The target is the bacterial ribonuclease VapC.

Target sequence: MILVDTSVWIDHFRHSEPLLAEALVRQEVVMHPMVIGELATGNLRDRAQTLSDLRSLPPASEASFGEGLHFLESRKLHGKGLGWIDIQLLASAVLGSFRLWSSDKRLRDAAKALDVAFEPKRTS

Starting binder sequence: MSILEKAKALLKKIEDSDDDDEDVKMFRKVLKLFIELYEKADPESRPRREKRFRLQFFEYFDELFQ

All structures and binding effects described here are model predictions, and experiments might show something different.

The first mutant carries p.Leu37Lys in binder helix 2 and p.Arg52Leu in helix 3, and its predicted affinity is much higher. Leu52 keeps the arginine's contact with target Leu57, while the hydrogen bond to the target Ser56 backbone passes to binder Arg48. Binder Arg49 gains a bond to the target Val25 backbone. Lys37 replaces a faint contact with target Val25 by an approach to the similarly charged target Arg26, which is no obvious advantage. Leucine may better suit this nonpolar spot, although the edits are not tested apart. This mutant becomes the template.

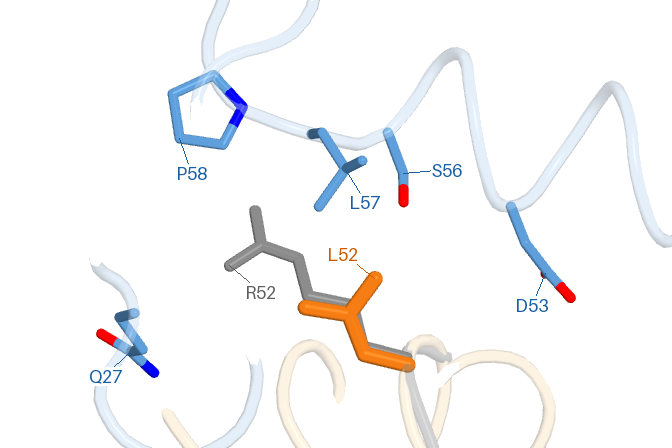
Close-up of p.Arg52Leu near target Ser56 and Leu57, with the old side chain in gray, the new one in orange and target residues in blue. Each close-up shows one of several predicted models, with close polar atoms joined by dashes; the discussion ignores those that don't recur across predictions.

With p.Val30Arg and p.Arg49Thr, the predicted effect is strongly negative, and the binder cannot be placed reliably. In the template, binder Val30 rests against target Ala21 and Glu22, and binder Arg49 reaches the target Val25 backbone. Arginine may be too bulky for the first site, despite the nearby acid, and threonine too short for the second. The template is kept.

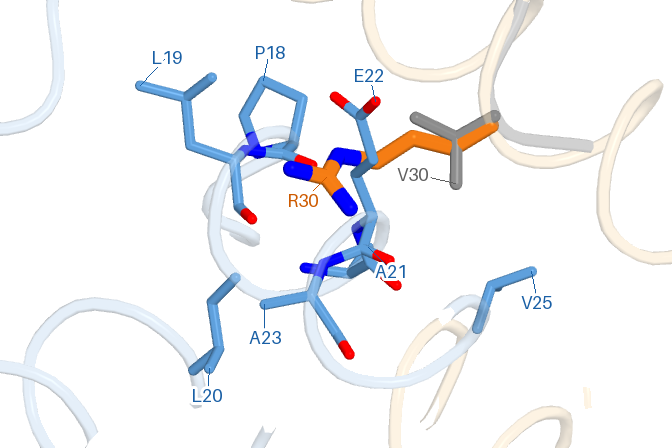
The p.Val30Arg edit, overlaid on the earlier design's pose, beside target Ala21, Glu22 and Val25.

The mutant combining p.Phe27Asn, p.Arg49Tyr and p.Glu59Thr underperforms in silico and is set aside. Binder Phe27 covers target Ser16, Glu17, Pro18 and Ala21, whereas asparagine only bonds to Ser16 and touches Pro18. Tyr49 bonds to target Gln27 instead of Val25, and Thr59 touches target Ser16 without the glutamate's hydrogen bonds. The new polar contacts may not repay the loss of the broad aromatic surface.

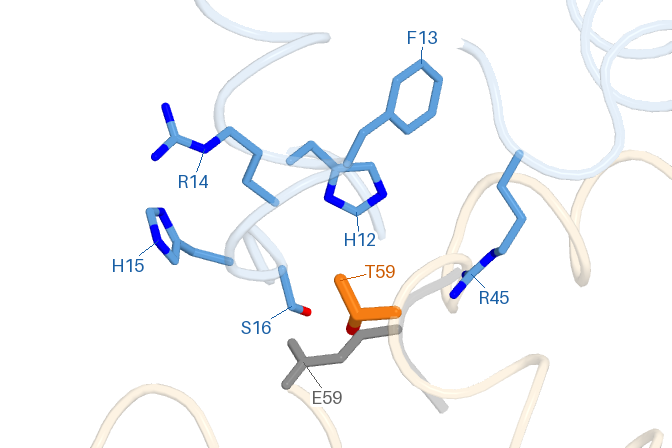
Position 59 with p.Glu59Thr, alongside target His12 through Ser16.

Introducing p.Arg48Leu and p.Phe58His is expected to reduce affinity, so neither is retained. Leu48 only grazes the target, giving up the arginine's bond to the target Ser56 backbone and its contact with target Pro58. His58 meets target Phe13 and Arg45 as phenylalanine does, but its smaller, more polar ring may cover them less well. Binder Arg49 and Lys51 also lose hydrogen bonds.

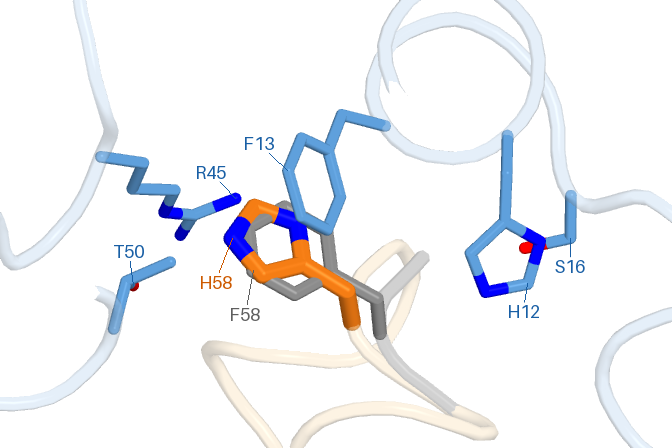
The p.Phe58His edit with target Phe13, Arg45 and Thr50.

For p.Arg49Gln, p.Lys51Arg and p.Leu52Thr, all in helix 3, predicted affinity is much lower. Gln49 makes no lasting contact, and Thr52 scarcely reaches target Leu57. Arg51 keeps the positive charge but touches only target Ser56, without the lysine's hydrogen bond to target Ser52 or salt bridge to target Asp53. Neighboring positions thus weaken together, and none can be blamed alone. The template stands.

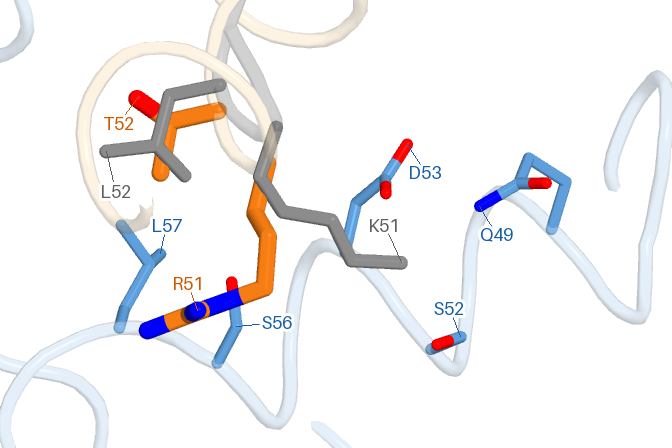
The p.Lys51Arg and p.Leu52Thr edits facing target Ser52, Asp53, Ser56 and Leu57.

The predicted effect of p.Asp23Gly, p.Phe58Met and p.Glu59Asp is negative, and the mutant is dropped. Gly23, in helix 2, loses the salt bridge to target Arg122 and most of the contact with target Pro18; glycine also tends to destabilize helices. Met58 stays against target Phe13 but exchanges Arg45 for His12. The shorter Asp59 keeps its own backbone bond to target Ser16 but loses the bond to that residue's backbone.

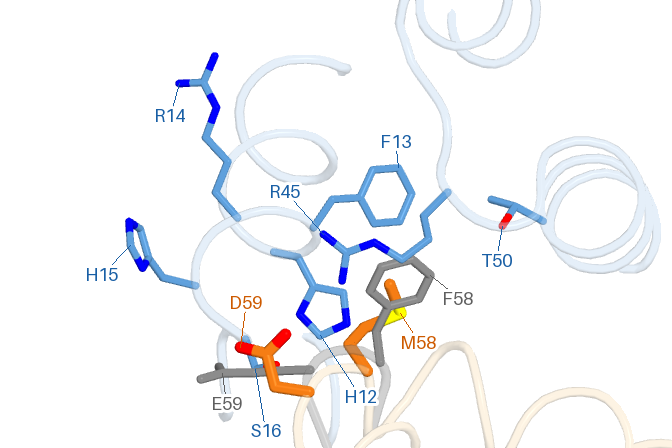
The p.Phe58Met and p.Glu59Asp edits near target His12, Phe13, Ser16 and Arg45.

A mutant with p.Phe27Leu, p.Lys37Arg and p.Leu55Asp underperforms badly in silico, yields no dependable complex and is discarded. In the template, binder Leu55 sits among target Trp9, Phe13, Asp53 and Leu54, with its backbone bonded to target His12. Aspartate would put a charge into this largely hydrophobic pocket, next to another acid. That is the likeliest cause, although Leu27 also removes an aromatic ring and Arg37 keeps a positive charge at a site near target Arg26.

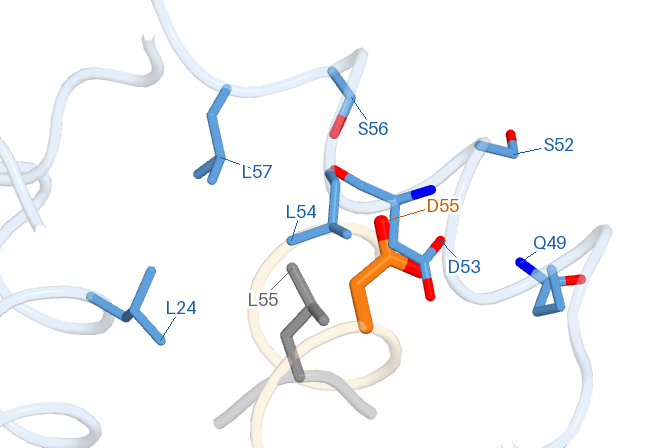
The p.Leu55Asp edit, superimposed on the earlier design's pose, with target Leu24, Asp53, Leu54 and Leu57.

Pairing p.Val30Ser with p.Leu55Tyr is expected to reduce affinity sharply. The binding position is again too uncertain for new contacts to be read. Serine offers less nonpolar surface to target Ala21 and Glu22, and tyrosine may be too large for the pocket by target Trp9 and Phe13. Either could account for the result, and neither is adopted.

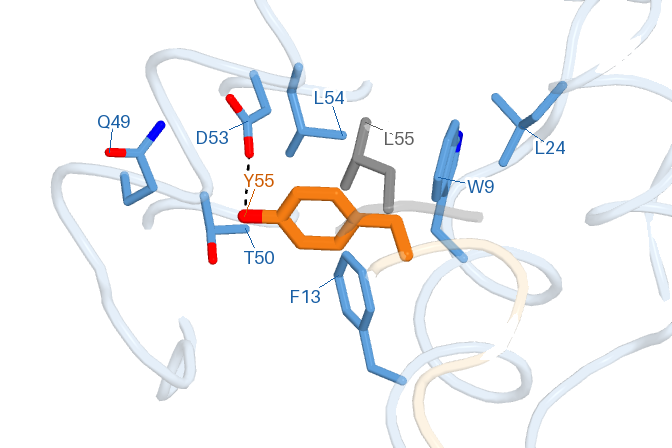
The p.Leu55Tyr edit amid target Trp9, Phe13, Leu24 and Leu54.

With p.Lys51Tyr and p.Gln56Tyr, predicted affinity is far lower, leaving the template unchanged. Tyr51 lies against target Asp53 and Ser56, but the lysine's salt bridge and hydrogen bond are gone. Tyr56 leaves target Leu24 and Val25 and only brushes His12 and Ala21. In helix 2, binder Asp23 and Phe27 also lose contacts, suggesting that the added bulk disturbs how the binder sits.

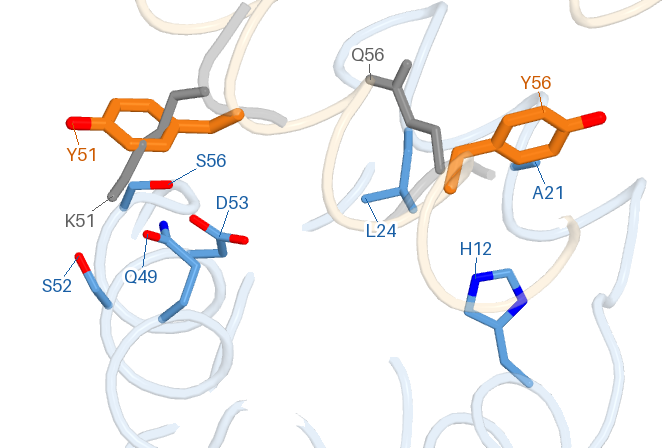
The p.Lys51Tyr and p.Gln56Tyr edits with target His12, Ala21, Asp53 and Ser56.

The edits p.Arg48Gly, p.Arg54Lys and p.Phe57Pro have a large negative predicted effect, with no trustworthy placement of the binder. Glycine removes the side chain that bonds to target Ser56, while lysine conserves the charge that pairs with target Asp46. Binder Phe57 has only slight target contact, but proline there could break helix 3, which carries much of the interface. None is carried forward.

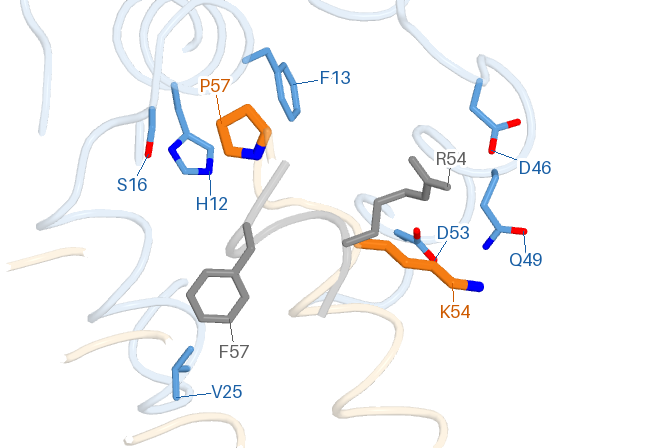
The p.Arg54Lys and p.Phe57Pro edits near target Ser16, Val25, Asp46 and Asp53.

The p.Arg48Phe and p.Gln56Phe mutant underperforms the template in silico and is not kept. Phe48 touches target Gln27 but cannot form the arginine's bond to the target Ser56 backbone. Phe56 adds target Ala21 to the glutamine's contacts with Leu24 and Val25, while binder Arg49 and Lys51 lose hydrogen bonds. Extra hydrophobic contact evidently does not guarantee a better predicted fit.

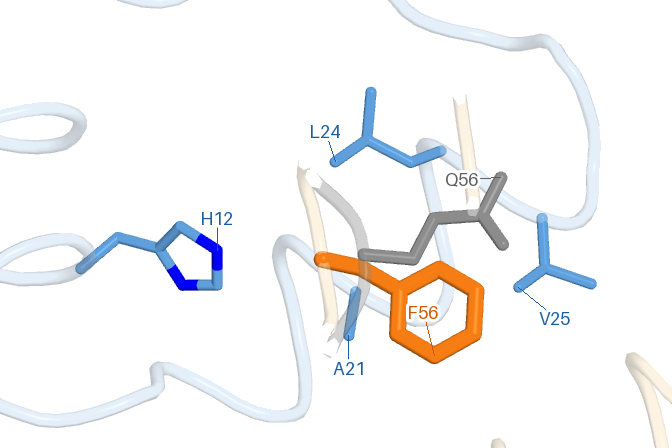
The p.Gln56Phe edit beside target His12, Ala21, Leu24 and Val25.

Combining p.Gln56Ala with p.Glu59Val is expected to enhance affinity. Ala56 fits against target Ala21 and Leu24, and its backbone bonds to target His12. Val59 touches target Ser16 without the glutamate's hydrogen bonds. Binder Val30 now reaches target Val25, and binder Leu52 reaches target Leu24 and Gln27. Smaller side chains may let the helices settle closer, outweighing the polar bonds that binder Arg49 and Lys51 lose. Both edits enter the template.

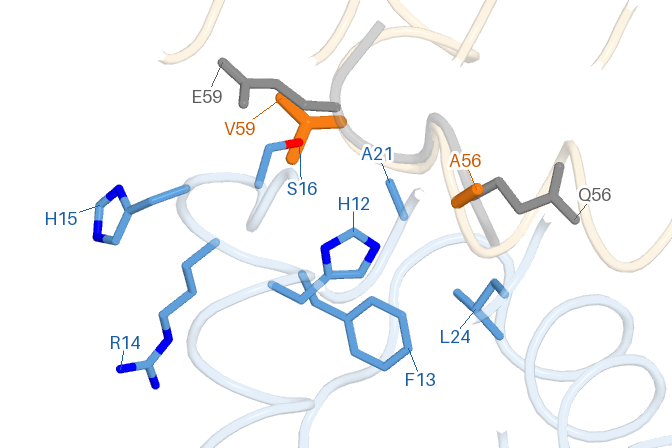
The p.Gln56Ala and p.Glu59Val edits with target His12, Ser16, Ala21 and Leu24.

Predicted affinity is essentially unchanged by p.Glu22Ser, p.Met26Ile and p.Val30Thr in helix 2, and the template stays. Position 22 only skims the target's C-terminal tail with either residue. Ile26 keeps target Pro18 and Leu19 but loses Arg122, and binder Lys29 gains a salt bridge to target Glu22 while nearing target Arg26. Thr30 preserves the contacts with target Ala21, Glu22 and Val25, suggesting that valine's branched shape matters more than its lack of polarity.

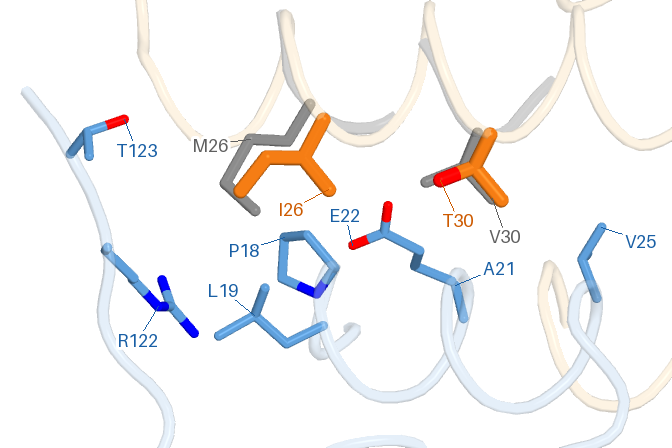
The p.Val30Thr and p.Met26Ile edits against target Pro18, Leu19, Ala21, Glu22 and Val25.

The predicted effect of p.Ala56His and p.Phe58Trp is strongly negative. Trp58 keeps target Phe13, Arg45 and Thr50 and even adds hydrogen bonds. His56, however, loses the backbone bond to target His12 and the contact with target Ala21. Binder Phe27, Val30 and Leu52 each lose contact with the same target helix, as might happen if larger side chains prop the interface open. The mutant is set aside.

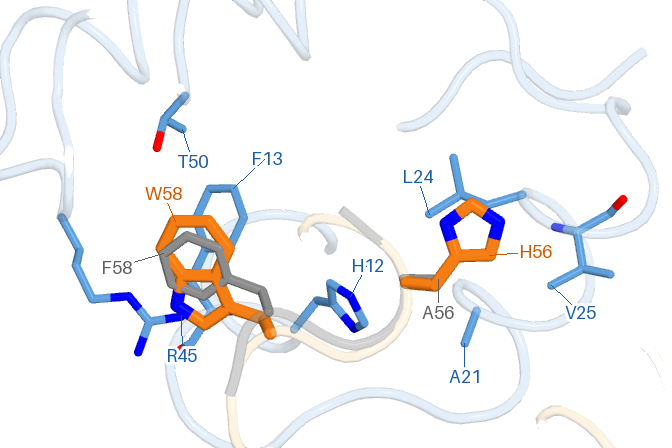
The p.Phe58Trp and p.Ala56His edits with target His12, Phe13, Ala21, Leu24 and Arg45.

A mutant bearing p.Glu39Lys and p.Tyr60Phe performs on a par with the template in silico and does not replace it. Binder position 39 has no persistent target contact with either charge, and either ring at position 60 only grazes target Ser16. Both sites appear peripheral, although binder Leu55 does lose contact with target Phe13.

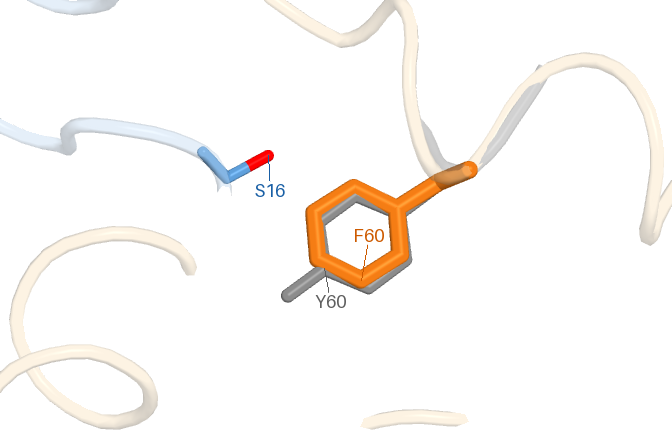
The p.Tyr60Phe edit next to target Ser16.

With p.Leu10Ile, p.Arg54His and p.Asp62His, predicted affinity is higher. Position 10, in helix 1, stays clear of the target. His54 gives up the arginine's salt bridge to target Asp53, and binder Lys51 takes it over, also regaining its bond to target Ser52. His62 adds target Asp46 to the existing Arg45 contact, and binder Leu55 reaches target Trp9. Removing an acid near Asp46 and a competitor for Asp53 may both help, but no edit is isolated. All three join the template.

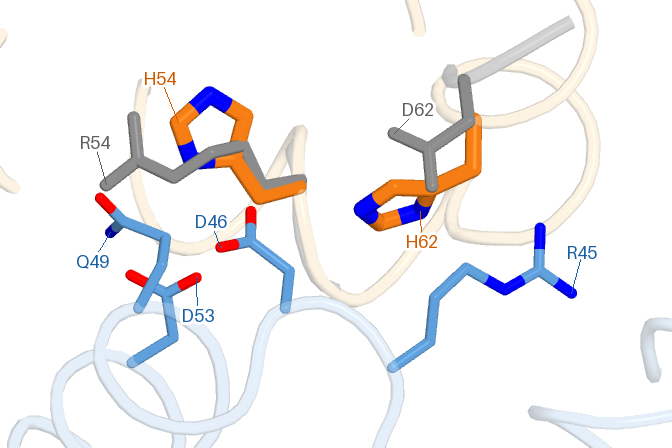
The p.Asp62His and p.Arg54His edits facing target Arg45, Asp46, Gln49 and Asp53.

The edits p.Met26Trp, p.Phe34Leu and p.Val59Ile are expected to reduce affinity greatly and are not adopted. Trp26 keeps target Pro18 and Leu19 and adds a bond to target Glu22, Leu34 still meets target Val25, and Ile59 lies more firmly along target Phe13 through Ser16. Binder Phe57 loses target Val25, and binder Lys37 moves against the positive target Arg26, but the contacts do not explain so large a drop.

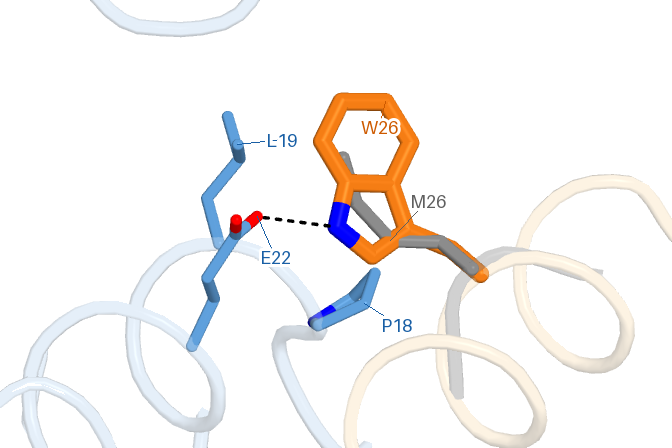
The p.Met26Trp edit with target Pro18, Leu19 and Glu22.

For p.Glu22Ser, p.Val24Met and p.Met26Ile, the predicted effect is neutral, so the template is retained. Ser22 brushes the target's tail, position 24 stays off the interface, and Ile26 covers target Pro18 and Leu19 as methionine does. Binder Lys29 gains a salt bridge to target Glu22, while binder Phe27 loses target Glu17, with no clear net benefit.

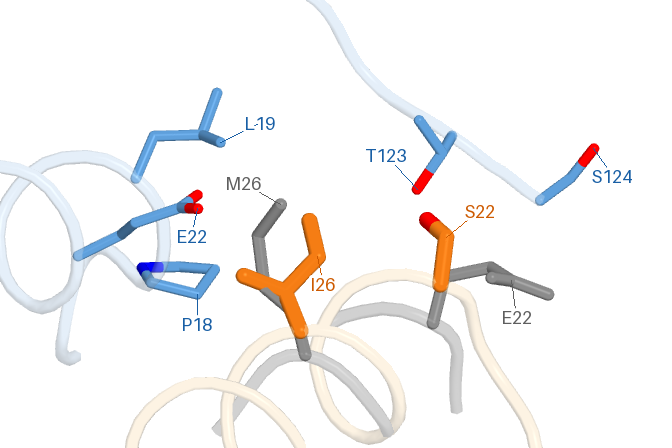
The p.Met26Ile and p.Glu22Ser edits near target Pro18, Leu19, Thr123 and Ser124.

The best design overall carries p.Leu10Ile, p.Leu37Lys, p.Arg52Leu, p.Arg54His, p.Gln56Ala, p.Glu59Val and p.Asp62His. It far outperforms the starting binder in silico, and its interface is modelled with confidence.

Final binder sequence: MSILEKAKAILKKIEDSDDDDEDVKMFRKVLKLFIEKYEKADPESRPRREKLFHLAFFVYFHELFQ

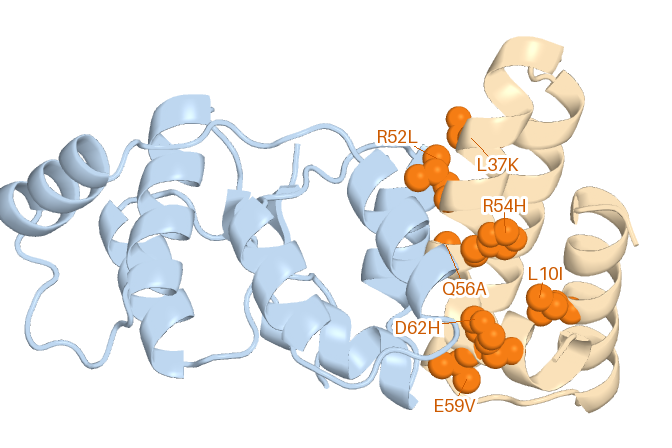
The whole final complex, with the target in pale blue, the binder in pale orange and side chains that differ from the start as orange spheres.

Against VapC, the predictions favor a close, mostly hydrophobic fit by two binder helices, though each preference is inferred from grouped edits. In helix 3, they favor leucine at 55 in the pocket by target Trp9, Phe13 and Leu54, phenylalanine at 58 against target Phe13 and Arg45, and leucine at 52 beside target Leu24. Position 56 appears to need a small residue such as alanine against target Ala21 and Leu24. In helix 2, they favor phenylalanine at 27 over target Ser16 through Ala21, methionine or isoleucine at 26 on target Pro18 and Leu19, and valine or threonine at 30, with binder Leu33 and Phe34 covering target Val25.

At the polar edge, the favored arrangement has binder Lys51 paired with target Asp53, histidines at 54 and 62, and Arg48 and Arg49 left in place. The predictions argue against charge or extra bulk at binder positions 30 and 55, rings at 56, proline within helix 3, and trading a close fit for additional hydrogen bonds.